A minibinder against a nuclear transport factor 2 family protein

An arginine stands out from a helix of the target, offering both a positive charge and a long hydrocarbon stem to lean on. Nearby lie a pair of methionines and a phenylalanine. The target is a nuclear transport factor 2 family protein from Acetobacteraceae, and the binder is a 68-residue minibinder.

Target sequence: MASRDLTEATRARVHALYADYVRGDMAAVMGCMAEGIAWHSLGNHDAPWSGRWLGKQGVADYFAAVGRVCAVTGWEIERVIADGEWATVLGTLRVRFHADGSETTYAKVDILHLADGMLVEFREFYDTATMLRDLGRVNTASSDRATP

Starting binder: SIAMIKKDKKTIVDALEKGKMSDEIKQFLKYLIYGIALEAKNAKDPKEKKELLKLLKEFKAYNKEANQ

Predicted complex (target, then binder):
């Protein structure tokens, strides 16, 4: 595949992956994951989805950890910067917290490496300071309401 | 893990019983089913595998009920 064609294939695959994710097509999302995928959510060790998640099982556990706390209600892509097998996605994640129903957004940068059309590495960077503040708020509110 | 799956079961069953199966909780249930199926496929301990397959059957039934 010519280099320019590979870059456009990567860009198209990334757009499709994020669309699948937003509409909740779990089979399509997991179908993009390589068996040996490395999934990184670093710099936020207090969040239950923080750390490194290895393999398809690791990614499934990551999504379950997120799903226990909030629903993803949107992922607005501002820009996809693709070069060969690599892409960086800039944009905004929208979530709704289960505990109090509040909705908020986080600025995000995701870094993706696709080999043979499969995601072999994923790294997310987002506004972890705001997320940790929000996690502190919703955990306190949930605990207070559960204990009369 | 099986312990975590059992905690998730309580969340799903509670939502079903209260009629609070939002689209968001239905989405979470789909993630759980995929994860349990994969964990069962990869389990090496026969007792653990059997329990995971039982849980998988239960969660699939919750999903069927939620979409009725």
């Amino acid at each position: 595949m010519a280099s320019r064609d590979l870059t456009e294939a990567t860009r198209a695959r990334v757009h499709a992956l994020y669309a699948d994710y937003v509409r909740g097509d779990m089979a399509a999302v997991m179908g993009c994951m390589a068996e040996g995928i490395a999934w990184h959510s670093l710099g936020n060790h207090d969040a239950p989805w923080s750390g490194r998640w290895l393999g398809k099982q690791g990614v499934a556990d990551y999504f379950a950890a997120v799903g226990r706390v909030c629903a993803v209600t949107g992922w607005e892509i501002e820009r996809v910067i693709a070069d060969g097998e690599w892409a960086t996605v800039l944009g905004t994640l929208r979530v709704r917290f289960h505990a109090d129903g509040s909705e908020t957004t986080y600025a995000k940068v995701d870094i993706l490496h696709l080999a043979d059309g499969m995601l072999v590495e994923f790294r997310e960077f987002y506004d972890t300071a705001t997320m940790l503040r929000d996690l502190g708020r919703v955990n306190t509110a949930s605990s207070d309401r559960a204990t009369p | 893990s099986i312990a975590m799956i059992k905690k998730d079961k309580k969340t799903i069953v509670d939502a079903l019983e209260k009629g609070k199966m939002s689209d968001e909780i239905k989405q979470f249930l789909k993630y759980l089913i995929y994860g349990i199926a994969l964990e069962a496929k990869n389990a090496k301990d026969p007792k653990e595998k059997k329990e995971l397959l039982k849980l998988l059957k239960e969660f699939k039934a919750y999903n069927k009920e939620a979409n009725q």

All structures and outcomes here are computed, with changes in binding judged from each variant's predicted interface and never measured.

That arginine is target R68, met by M4 and D8 from the binder's first helix. The second helix runs across the site, from E24 beside target A71 and R96, through F28, Y31 and Y34, to L38 and E39 beside target Q57. Each trial alters the parent sequence, meaning the best design so far.

The first trial, Y31S, ranks worse. The tyrosine lies against target M26 and F63, and with serine the binder has no reliable placement. Serine is probably too short to cover this hydrophobic patch.

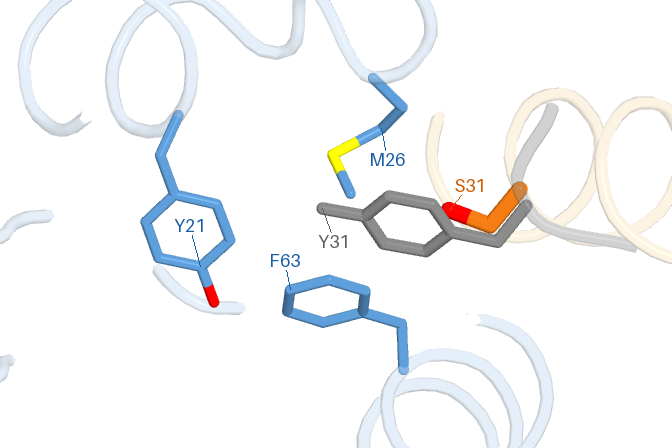
Y31S near target Y21, M26 and F63, with the old side chain in gray, the new one in orange and target residues in blue. Throughout, dashed lines are the polar contacts of just the one model drawn; the description keeps to bonds found in a majority of the models.

With L38R, predicted affinity falls. The leucine rests against target K56 and Q57, while the arginine variant cannot be placed with confidence. A long cation next to a lysine is plausibly a poor substitute for a compact hydrophobe.

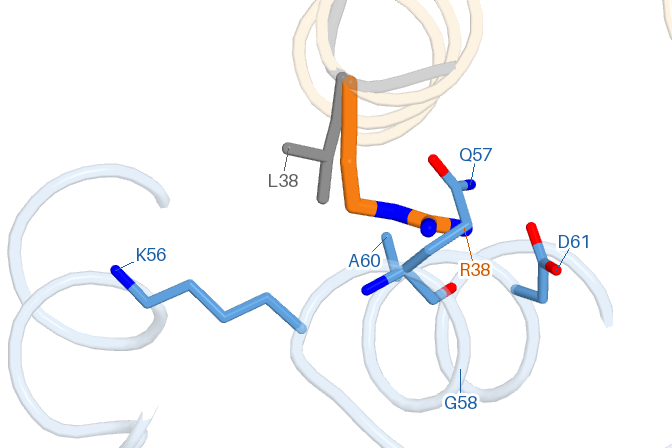
L38R, laid onto the earlier design's pose, near target K56, Q57 and D61.

F28E also ranks worse. The phenylalanine covers target A64, G67 and R68, and without it the pose becomes uncertain. Glutamate might seem a partner for R68, but alanine and glycine leave a flat stretch of helix that probably prefers a nonpolar cover.

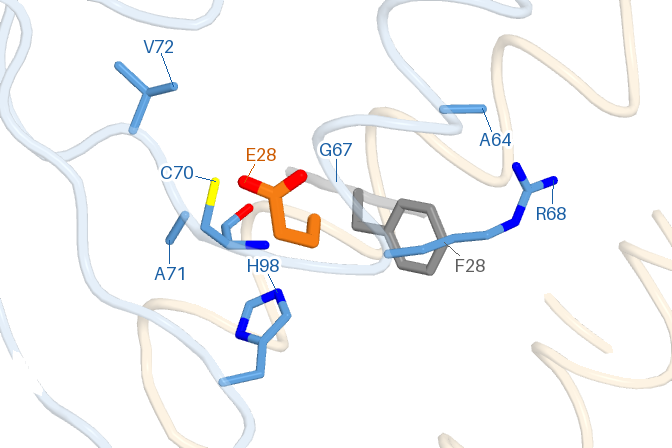
F28E beside target A64, G67 and R68.

Next comes E24D+F28L, and predicted affinity rises sharply. The shorter aspartate keeps the salt bridge to target R96 and now lies against that residue as well as A71. Leucine holds G67 and R68 but lets go of A64. Binder Q27 gains contact with target A71 and a hydrogen bond to the V72 backbone, and binder Y31 reaches target G67. The smaller side chains may let the helix settle closer, though neither swap can be credited alone. This becomes the parent sequence.

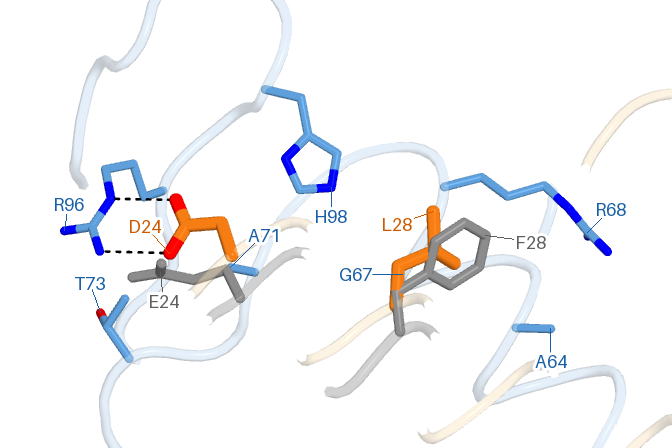
E24D+F28L with target G67, R68, A71 and R96.

M4L+Y34K ranks far worse. In the parent, M4 touches target R68 and Y34 touches target M26 and M30, but the variant has no dependable pose. Lysine's charge would suit methionines poorly, although the swap at position 4 may share the blame.

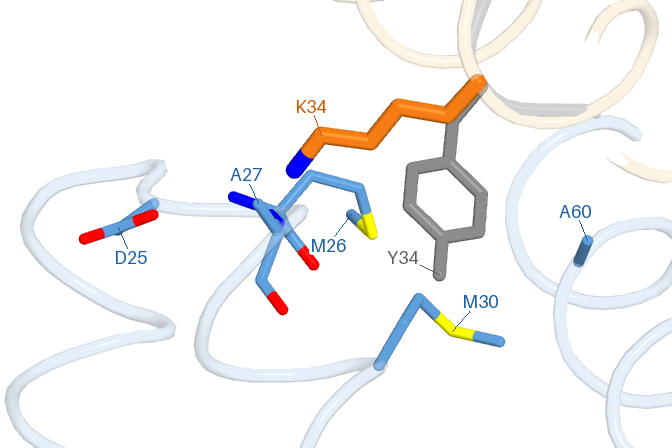
Y34K, laid onto the earlier design's pose, near target M26, A27 and M30.

For Q27R+Y34L, predicted affinity drops steeply. The swaps replace the glutamine bonded to the target V72 backbone and the ring over the methionines, and the binder's position becomes unclear. Leucine is a reasonable neighbor for methionine, so suspicion leans toward the arginine, without proof.

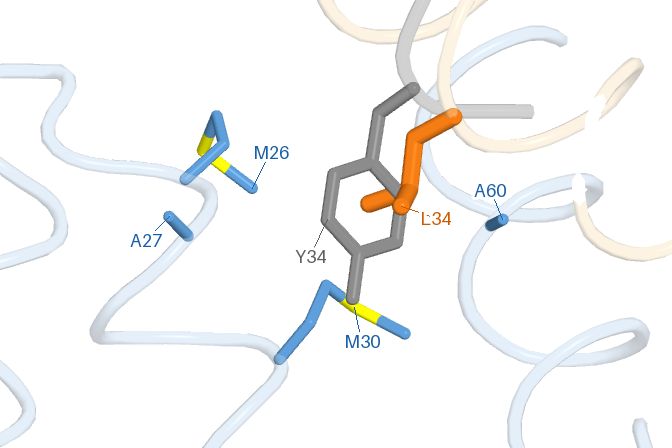
Y34L beside target M26, A27 and M30.

D24E+Y34H ranks far worse than the parent sequence. Glutamate preserves the bridge to target R96 and even adds contact with H98, while histidine keeps M30 but loses M26. The longer acid may disturb the fit, or the more polar ring may suit the methionines badly.

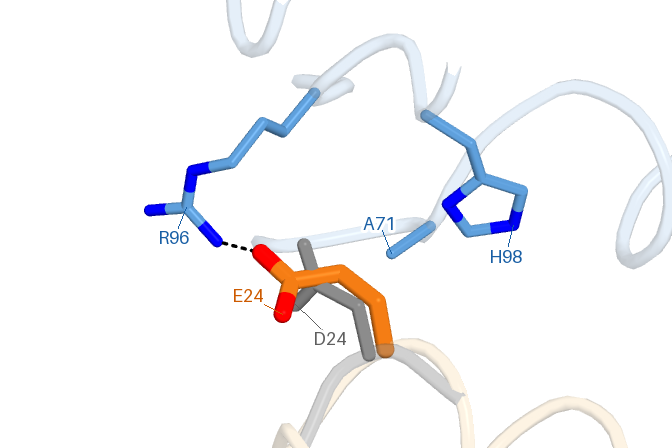
D24E with target A71, R96 and H98.

With E39R, predicted affinity rises. The backbone hydrogen bond to target Q57 survives, and the arginine also leans on Q57 and forms a salt bridge with target D61. Replacing an acid with a base near that aspartate probably turns repulsion into attraction. R39 joins the parent sequence.

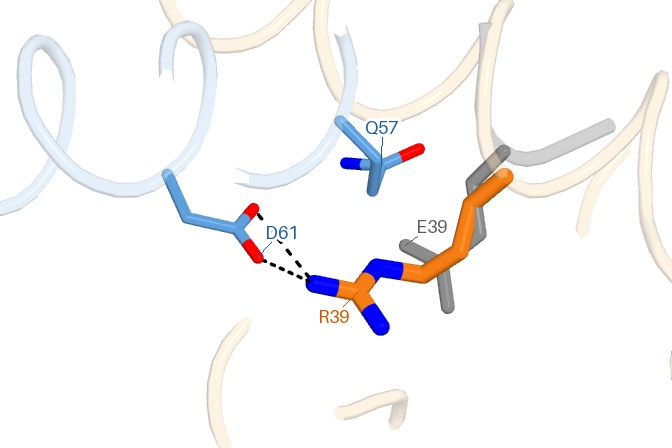
E39R beside target Q57 and D61.

M4Y+D8F ranks far worse. Tyrosine trades contact with target R68 for a hydrogen bond to the D61 backbone, and phenylalanine lies against A64 and R68 but cannot keep the salt bridge. Binder D24 picks up target H98, while Q27 loses target A71 and Y31 loses target G67. The two rings seem to shift the binder as well as remove a charge pair.

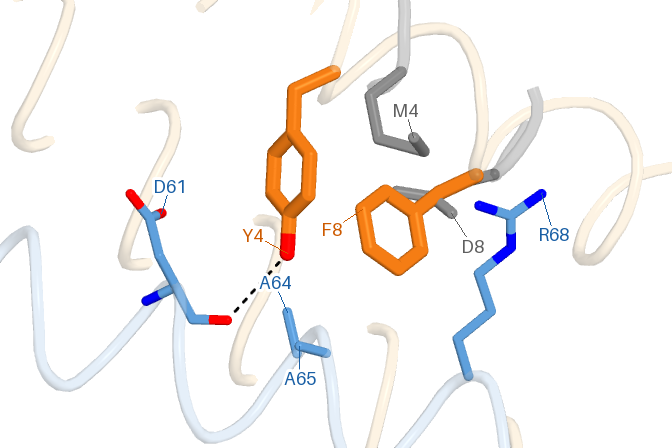
M4Y+D8F near target D61, A64 and R68.

D8V alone sends predicted affinity far down. Valine cannot replace the aspartate's salt bridge to target R68, and no convincing pose remains. This suggests that the charge pair anchors the first helix, and that its loss also hurt the previous trial.

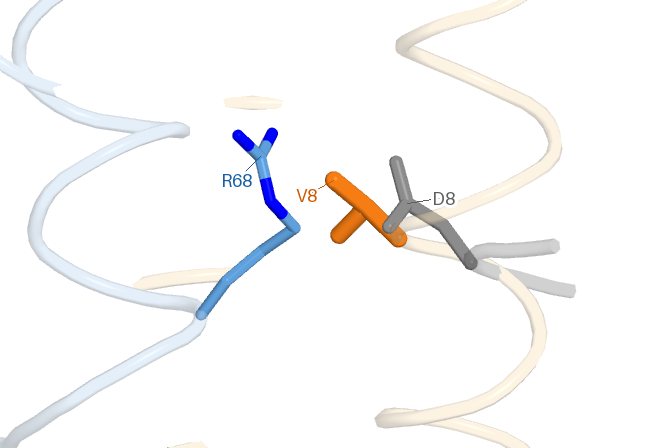
D8V beside target R68.

The trial of Y34V ranks better. In the current parent the tyrosine touches only target M30, whereas valine meets both M26 and M30, and binder Q27 gains contact with target V72. A small hydrophobe apparently nestles against the methionines more easily. The earlier swaps here all had partners, so they make uncertain comparisons. V34 is carried forward.

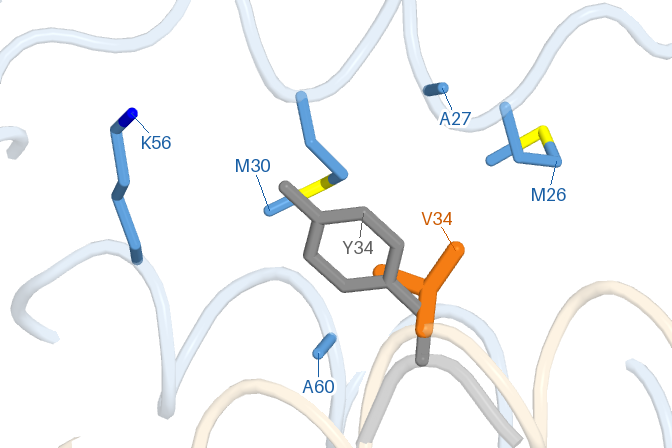
Y34V with target M26, A27 and M30.

K30L+Y31R brings a large fall in predicted affinity. Binder K30 only grazes target R23, G24 and M26, while Y31 covers M26, F63 and G67, and the variant has no settled placement. A charge on that hydrophobic patch is the likelier cause, though the swaps are not separated.

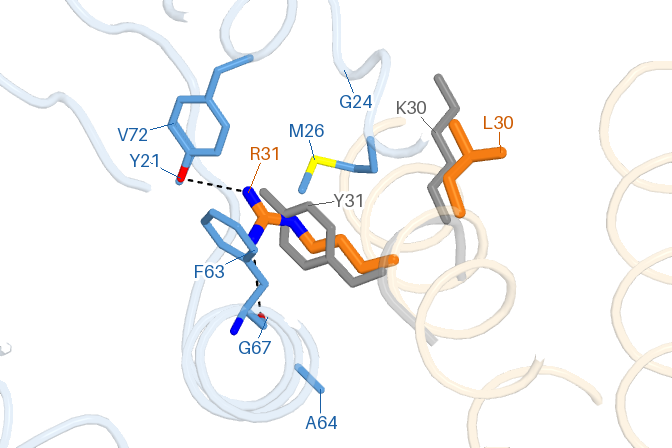
K30L+Y31R near target Y21, G24, M26 and F63.

I25E+R39S leaves the ranking about level, and the parent sequence stays. Isoleucine merely brushes target H98, and glutamate finds no lasting partner. Serine gives up the bridge to target D61 but keeps the backbone bond to Q57 and adds a further hydrogen bond to it. That may compensate, or much of the benefit of E39R may have come from removing the acid.

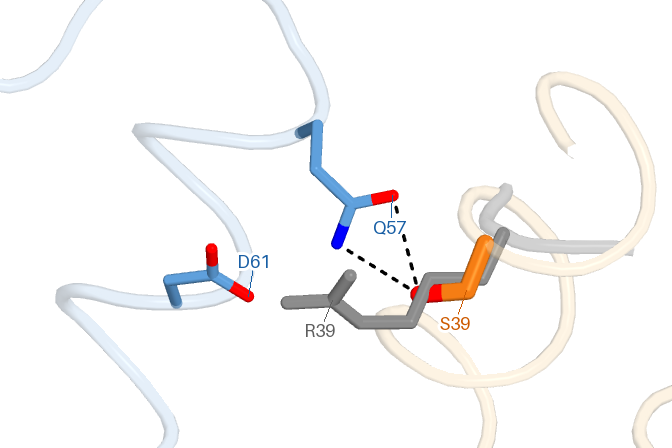
R39S beside target Q57 and D61.

With L28F+K30R, predicted affinity rises. Phenylalanine touches target G67 and R68 just as leucine does. Arginine turns the lysine's glancing contact into a hydrogen bond to the target G24 backbone, and binder Y31 gains a hydrogen bond to target Y21. The new bonds may contribute, but neither swap is tested alone. Both enter the parent sequence, which shows that a strong prediction does not require leucine at 28.

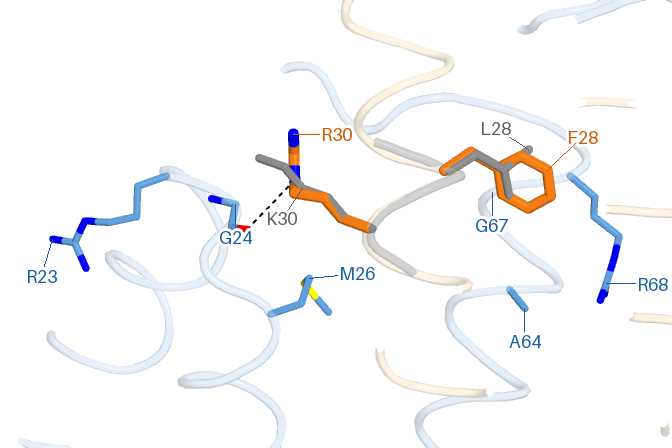
L28F+K30R with target G24, M26, G67 and R68.

Y31Q ranks about the same and is not kept. Glutamine retains target M26 but loses Y21, including the hydrogen bond, along with F63 and G67. The contacts do not explain why this costs so little. Glutamine is longer than the serine tried earlier, and the improved interface may also be more forgiving.

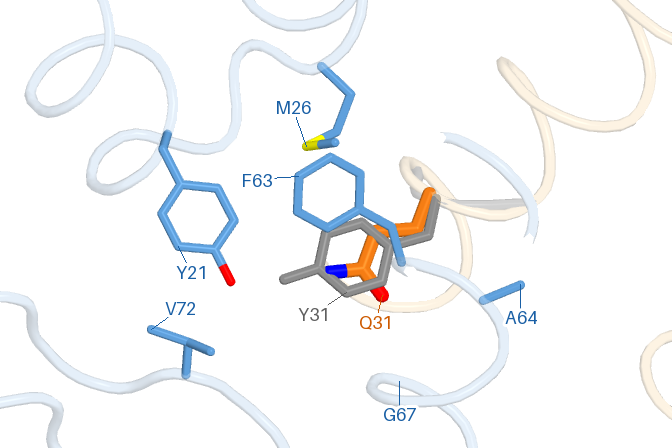
Y31Q near target Y21, M26, F63 and G67.

Predicted affinity holds roughly steady with Y31W, so tyrosine remains. Tryptophan touches target Y21, M26 and F63 and extends to V29 and M30, but loses G67 and the hydrogen bond to Y21. Binder R30 exchanges its bond to target G24 for contact with M26, and binder I25 meets target H98. Broader hydrophobic cover seems to balance the lost bonds.

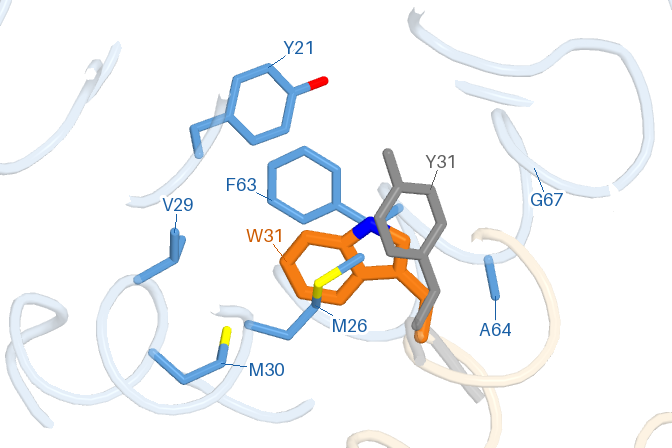
Y31W among target Y21, M26, V29, M30 and F63.

F28V+L38V ranks worse. Valine at 28 keeps target G67 but no longer reaches R68, while valine at 38 still touches target K56 and Q57. The visible loss is at 28, although either shortened side chain could matter, and valine generally favors helices less than leucine does.

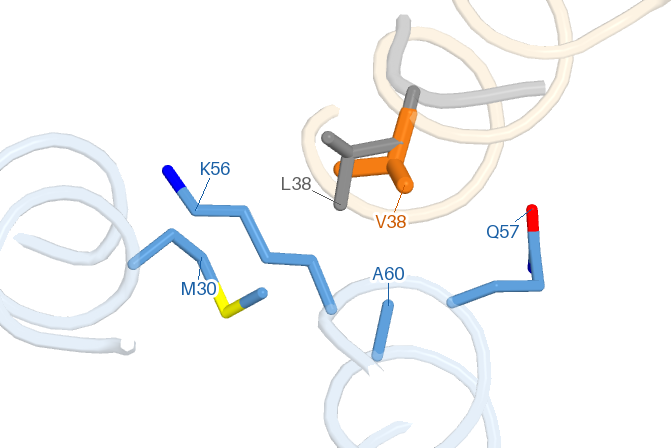
L38V beside target M30, K56, Q57 and A60.

Under D8K+R39H, predicted affinity falls a long way. The swaps remove the salt bridges to target R68 and D61, and the pose becomes unreliable. Lysine facing R68 is the stronger suspect, since D8V alone is damaging and the earlier variant with serine at 39 holds level.

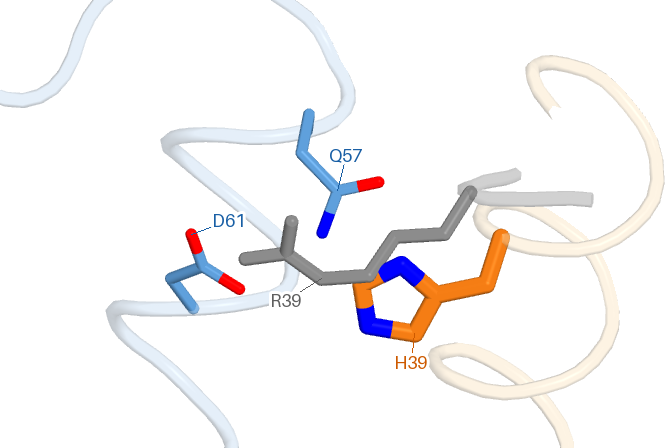
R39H beside target Q57 and D61.

The best design overall is the one produced by L28F+K30R. It differs from the start by E24D+K30R+Y34V+E39R, ranks far better, and has a confident predicted interface.

Final binder: SIAMIKKDKKTIVDALEKGKMSDDIKQFLRYLIVGIALRAKNAKDPKEKKELLKLLKEFKAYNKEANQ

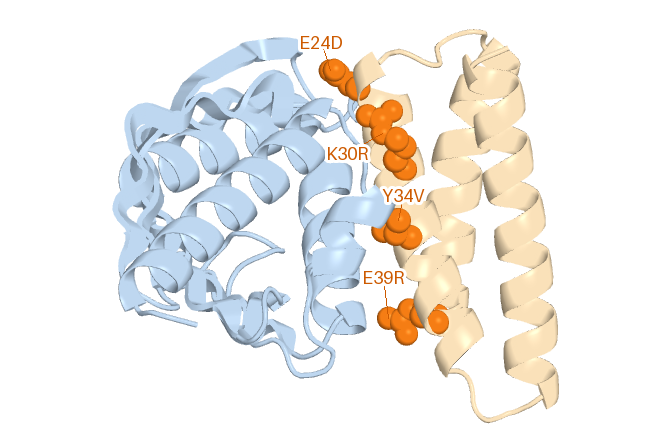
The final complex, with the target in pale blue, the binder in pale orange and side chains that differ from the start as orange spheres.

Against this target, the predictions favor a hydrophobic center flanked by matched charges. Binder position 8 wants an acid facing target R68, and the best designs pair aspartate at 24 with target R96. Position 28 suits phenylalanine or leucine over target G67 and R68. Position 31 takes tyrosine, tryptophan or glutamine against target M26, valine is favored at 34 against target M26 and M30, and leucine is the best tried at 38. Binder Q27 and R30 supply hydrogen bonds to the target backbone, though their separate worth is untested. At 39, beside target Q57 and D61, arginine is favored over glutamate and serine appears tolerable. The predictions argue against losing the acid at 8, shrinking 31 to serine, or putting glutamate at 28 or arginine at 38. Positive charges at 31 and 34 also look unfavorable, on the weaker evidence of paired swaps.